Researcher: The target is a DUF1798 family protein from Evansella: MNSSNERLKIITVKLQKMNKQALKNFEQYALNKTSADFQSEVKPFADEVNELANEWRSLATEFIYQAKPKYIQQTLIDNAHENMQIEAVTCFQGDTKRKRFMERNKSISFLLDGILSTLNEKQY

The starting design is a 64-residue minibinder: MSPEERKRADKRFLEQLEAYRQSVKGYDPGPNAIPIRMLKEFFRHEARKYSEEVRAEVERVVNE

Predicted starting complex, target first:
Amino acid sequence: MNSSNERLKIITVKLQKMNKQALKNFEQYALNKTSADFQSEVKPFADEVNELANEWRSLATEFIYQAKPKYIQQTLIDNAHENMQIEAVTCFQGDTKRKRFMERNKSISFLLDGILSTLNEKQY
Amino acid sequence: MSPEERKRADKRFLEQLEAYRQSVKGYDPGPNAIPIRMLKEFFRHEARKYSEEVRAEVERVVNE
């Protein structure tokens, strides 16, 4: 078993949890009139997402180079990485368009699910 | 919103902008900190909710 693939699986699961938390943040701030606190809420969350997403991108890039999965290309990895960075701050802005937030959130979720499915297939 | 409520909201937001300014000032945030361009976009968007004075101050700070 490849230790970098095991690390990729762990990080991908963590990012799935962060993506769910971002949706929860968006719904909370869309409902509430209060602003998120930059120092205690926005910055720490955005930094944590970015740290995980950077490591994820590196590991996912290596994974698709080695495994050459049919349906996951580098452009999908790069797009998901950028989408996670954008979501990490926009999830605190509940006054943004819900349709656009939801489309980004679902796009991230779909790609992360695809990585996990491919990892489970290629472990043999 | 009353004028007094608006002034308090402006003040609280300018405190958030100062926290941003201190977080990036003379500080190497390391390779894993969220790119500053994302924080600038955040503040530019939020500034739309506040006075012209606040919006001008945001533009000054994010362009430093």

Where do they meet?

Modeller: The binder's first helix lies against a target loop carrying D37, F38 and Q39. Its second helix runs from target N50 and Q85, past V42 and V89, to Q93 and D95. All structures and binding outcomes here are computational estimates, and none has been measured.

Researcher: In the first step, is binding preserved, improved or reduced following the binder replacements L39D, F42L and K49E?

Modeller: Greatly reduced, by prediction, with no reliable pose. Originally, binder L39 rests on target F38 and K43, F42 meets V42, V89 and Q93, and K49 forms a salt bridge with D95. Charge beside an aromatic ring, lost bulk and an acid facing another acid could each contribute.

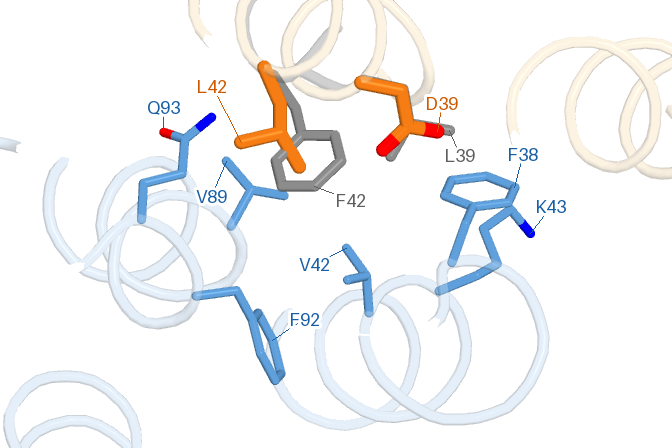
F42L and L39D are laid onto the earlier pose, with old side chains gray, new ones orange, and target residues including F38, V42 and V89 blue. In every panel, a dashed line is a polar contact in that particular model; the discussion ignores those that don't recur across predictions.

Researcher: What would you expect I34Y with F42Y to do to binding strength?

Modeller: Probably weaken it severely. Binder I34 sits against target A46, N50 and Q85, where a ring may be too bulky, and Y42 would bring a hydroxyl toward the target's valines. No dependable pose emerges to check either idea.

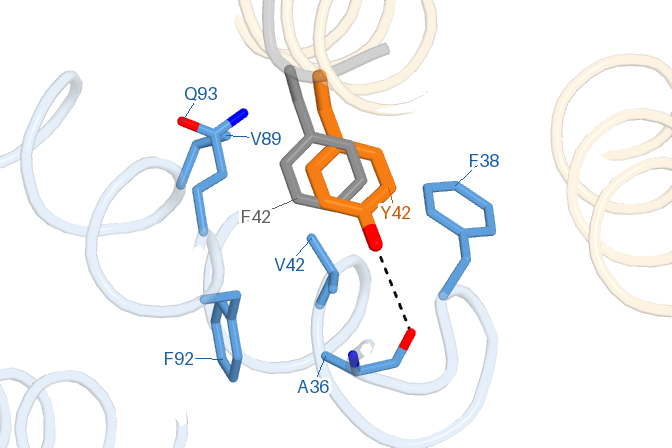
F42Y is shown with target F38, V42, V89 and Q93.

Researcher: Up, down or flat: how does Q16Y with A33R affect binding?

Modeller: Far down in the prediction, with placement uncertain. Binder Q16 hydrogen-bonds to target D37 and the backbone of F38, a geometry tyrosine may not fit. A33 bonds to target N50 through its backbone, and a long arginine might crowd that approach.

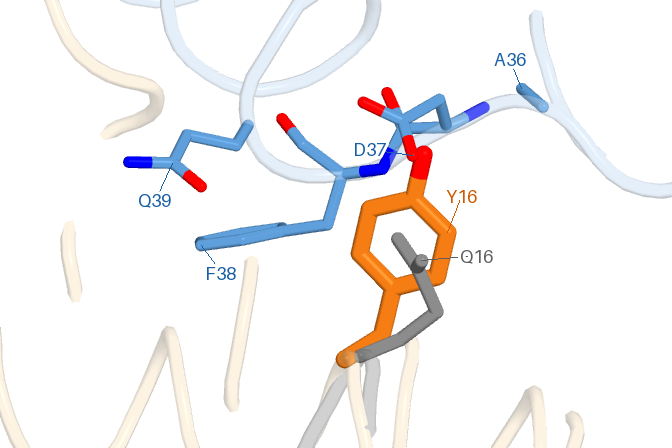
Q16Y is laid onto the earlier pose beside target D37, F38 and Q39.

Researcher: Is binding preserved, improved or reduced with Y20R, M38L and L39Y?

Modeller: Predicted to be sharply reduced, without a trustworthy pose. Binder Y20 and L39 both lean on target F38, while M38 lies across Q85, I86 and V89. Adding charge, branching and bulk together plausibly disrupts this largely nonpolar fit.

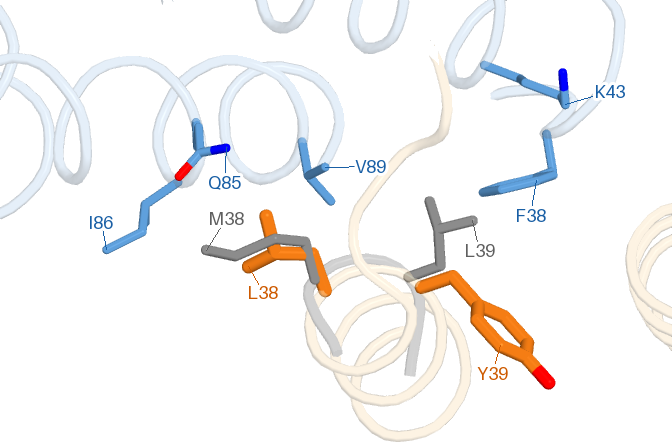
M38L and L39Y appear with target F38, K43, Q85, I86 and V89.

Researcher: What should R12Y with F42W do to binding, if anything?

Modeller: Probably strengthen it, and this becomes the current lead. In the first helix, R12 has no steady partner, whereas Y12 rests on target D37 and hydrogen-bonds to it. W42 keeps the packing against target V42, V89 and Q93 and also reaches F38 and F92, so the larger ring seems to fill the space better. Backbone hydrogen bonds involving binder positions 16 and 42 are lost, and neither replacement can take sole credit.

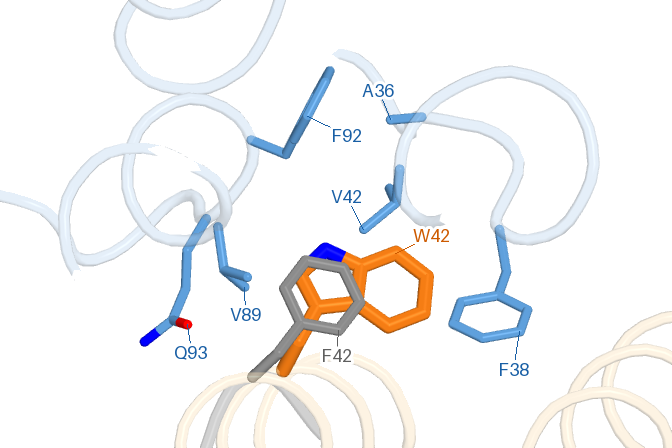
F42W is shown among target F38, V42, V89, F92 and Q93.

Researcher: Up, down or flat for N32A with H45R on that lead?

Modeller: Down, as modelled. A32, in the binder's connecting loop, gains contact with target N50 and E51 where N32 has no steady partner in the lead. H45 lies against target Q93 and D95, while R45 adds a salt bridge to D95 and a hydrogen bond to T96. These gains don't explain the decline, though losses elsewhere, including binder K49's bond to target S35, might.

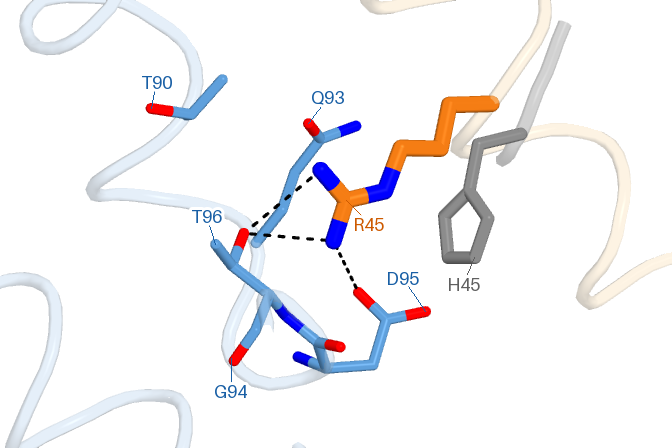
H45R appears beside target Q93, D95 and T96.

Researcher: Do Y12F, A19G and E46V preserve, improve or reduce binding?

Modeller: They reduce predicted binding greatly, leaving no credible pose. F12 lacks the hydroxyl that probably bonds to target D37. Glycine removes A19's methyl from against target Q39 and may loosen the first helix. E46 only grazes target S35 in this lead, though valine also suits helices poorly.

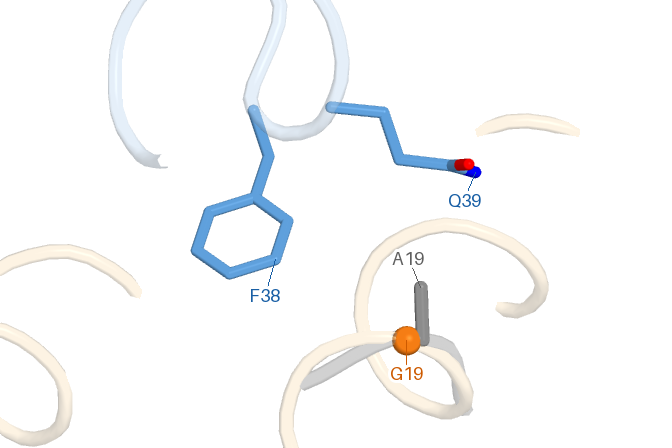
A19G is laid onto the earlier pose near target F38 and Q39.

Researcher: What would you expect from L39I with E41I?

Modeller: Probably much weaker binding. Binder L39 touches target F38, K43 and V89, but I39 loses V89 and the pose shifts. Position 41 only brushes the target with either residue. Isoleucine branches closer to the backbone than leucine, so shape may matter even when hydrophobicity is kept.

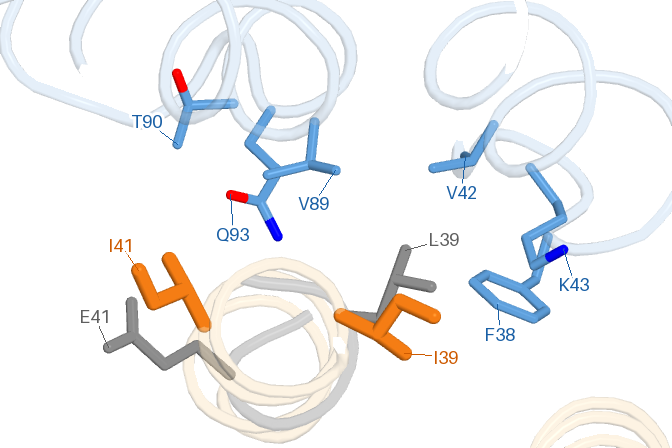
L39I and E41I are shown with target F38, K43, V89, T90 and Q93.

Researcher: Up, down or flat with S23N, L39R and F43L?

Modeller: Steeply down, by prediction, and the pose is unresolved. Binder S23 scarcely reaches target K43, but L39 and F43 both press on target F38. A charge at 39 and a lost ring at 43 could undo that hydrophobic cluster.

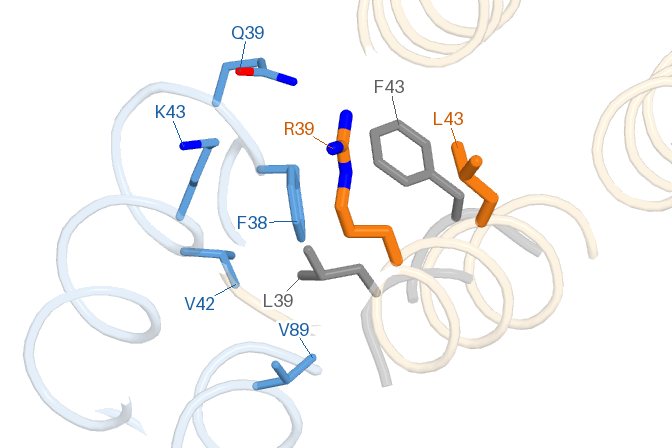
L39R and F43L appear with target F38, V42, K43 and V89.

Researcher: Is binding preserved, improved or reduced following P35L, H45R and S51P?

Modeller: Improved, in the prediction, and all three join the current lead. Early in the second helix, P35 meets target N50 and Q85, whereas L35 meets A46 and N50. R45 adds hydrogen bonds to target Q93 and T96 and a salt bridge with D95. Position 51 has no steady contact either way, and binder Y27 gains a bond to target D47. Since H45R also features in a losing step, its value may depend on its companions, or they may supply the gain.

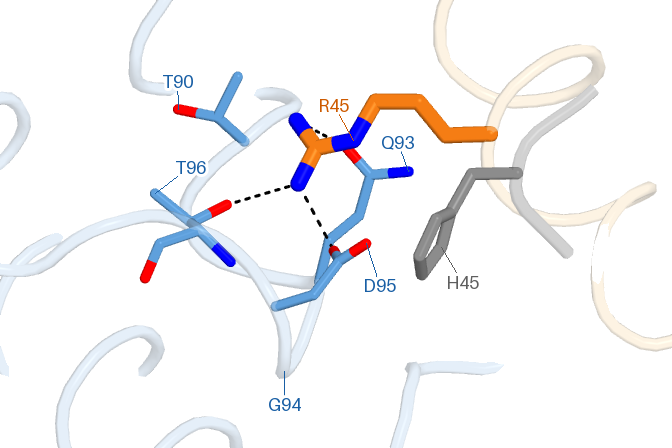
H45R is shown with target T90, Q93, D95 and T96.

Researcher: What would L39H with F43Y do to binding strength?

Modeller: Probably weaken it a great deal. H39 still touches target F38, but Y43 loses the hold F43 has there. The binder shifts, and its Y12 and Q16 lose hydrogen bonds to target D37 and F38. Polar groups seem poorly suited to this side of the F38 ring.

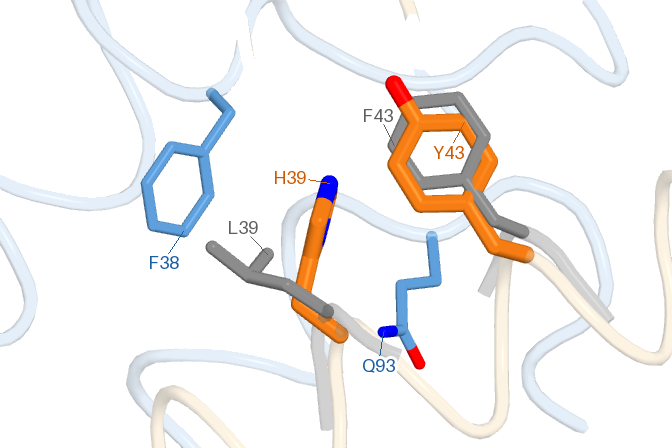
L39H and F43Y appear near target F38 and Q93, with the old binder laid onto the new pose.

Researcher: Up, down or flat for Y12W, A19H and E46K?

Modeller: Down, as computed. W12 only skims target D37, losing tyrosine's hydrogen bond, and K46 gives up the bonds E46 now makes to target S35 and Q93. H19 touches target F38 as well as Q39, apparently too little compensation.

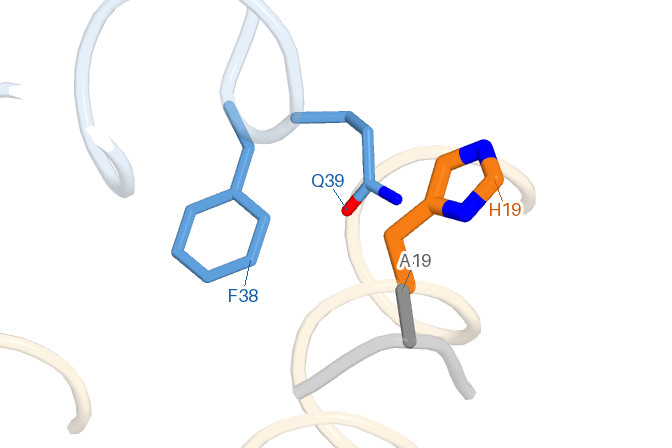
A19H is shown beside target F38 and Q39.

Researcher: Does E15P with R45K preserve, improve or reduce binding?

Modeller: Predicted binding is reduced. K45 keeps the charge but loses arginine's bonds to target Q93, D95 and T96, suggesting that the longer, forked side chain matters. Position 15 hardly meets target Q39 either way, yet proline may distort the first helix, and binder Y12 loses its bond to target D37.

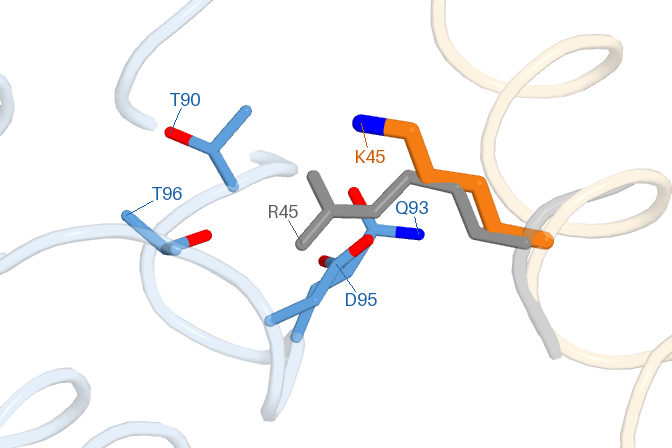
R45K appears with target Q93, D95 and T96.

Researcher: What do you expect of Q16N with L39I?

Modeller: Probably a large loss of binding. Binder Q16 hydrogen-bonds to the backbone of target F38 and Q39, while the shorter N16 merely rests against them. I39 still touches F38, as leucine does. The lost bonds, the altered branching or both could be responsible.

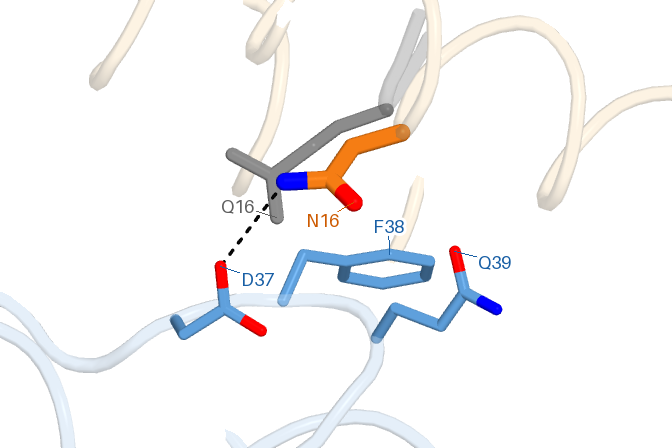
Q16N is shown beside target D37, F38 and Q39.

Researcher: Up, down or flat with Q16S, Y20F and Y27R?

Modeller: About flat, by prediction, so the current lead stays. S16 loses the backbone bonds but still touches target F38 and hydrogen-bonds to Q39. F20 keeps tyrosine's contact with F38, suggesting the hydroxyl is dispensable. In the binder's loop, R27 trades a hydrogen bond with target D47 for a salt bridge, but approaches the like charge of target K43. Gains and losses may cancel.

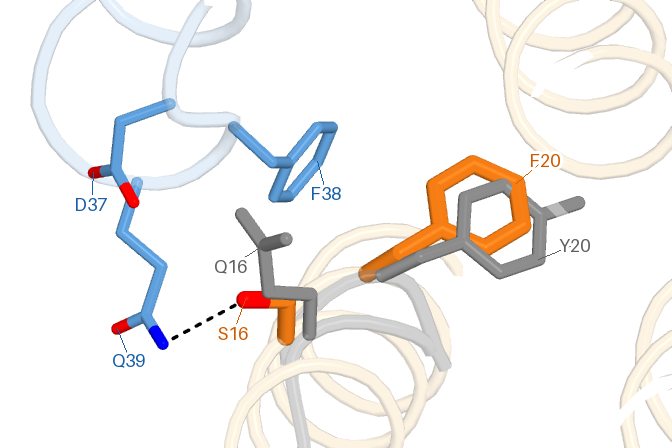
Q16S and Y20F appear with target D37, F38 and Q39.

Researcher: Is binding preserved, improved or reduced following L39I, F43Y and R48Y?

Modeller: Heavily reduced, as modelled. Positions 39 and 43 still touch target F38, and position 48 has no steady contact before or after. However, binder Q16 and Y20 stop packing against F38, so changes in the second helix may disturb the fit of the first.

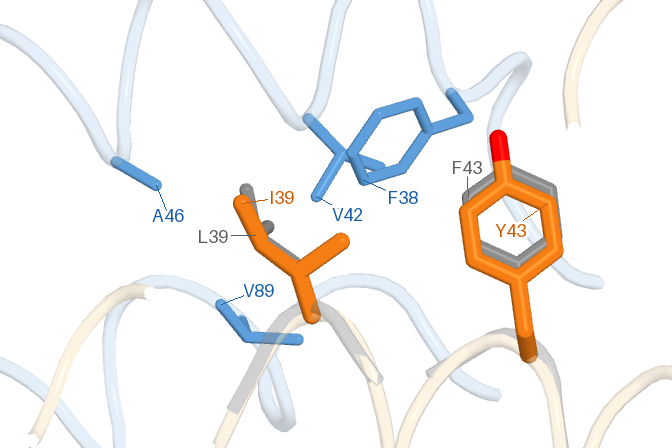
L39I and F43Y are shown with target F38, V42, A46 and V89.

Researcher: Which design comes out best overall?

Modeller: The one carrying R12Y, P35L, F42W, H45R and S51P, with a confidently modelled interface and better predicted binding than the start: MSPEERKRADKYFLEQLEAYRQSVKGYDPGPNAILIRMLKEWFRREARKYPEEVRAEVERVVNE

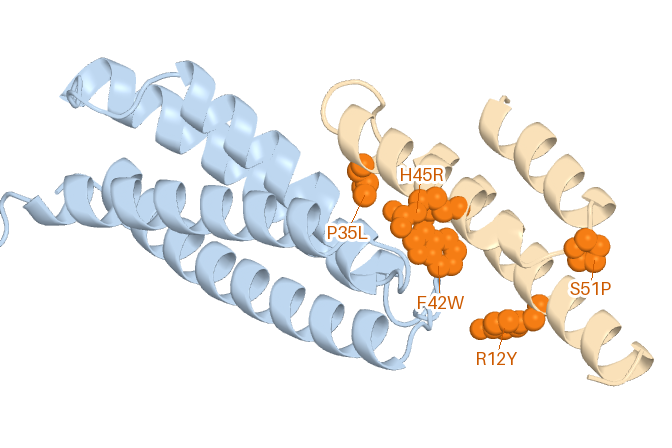
The whole final complex shows the target in pale blue and the binder in pale orange, with side chains that differ from the start as orange spheres.

Researcher: What does this target want from a binder?

Modeller: The predictions favor a hydrophobic cluster around target F38, built from binder Y20, L39, W42 and F43, with W42 and M38 also covering target V89. That suggests leucine at 39, tryptophan at 42, phenylalanine at 43 and an aromatic ring at 20. Binder I34 and L35 extend the packing along the target's helices.

Around this core they favor polar side chains with the right reach: Y12 for target D37, E46 for S35 and Q93, and R45 for Q93, D95 and T96. Binder Q16 bonds to the target's loop backbone, though serine is tolerated there in one combination.

Every step combines replacements, so these preferences are inferences. The clearest warning is that every variant replacing L39 fares far worse in the predictions, even with isoleucine. They also argue against adding charges or hydroxyls to the core, putting glycine or proline within the first helix, and placing a new acid opposite target D95.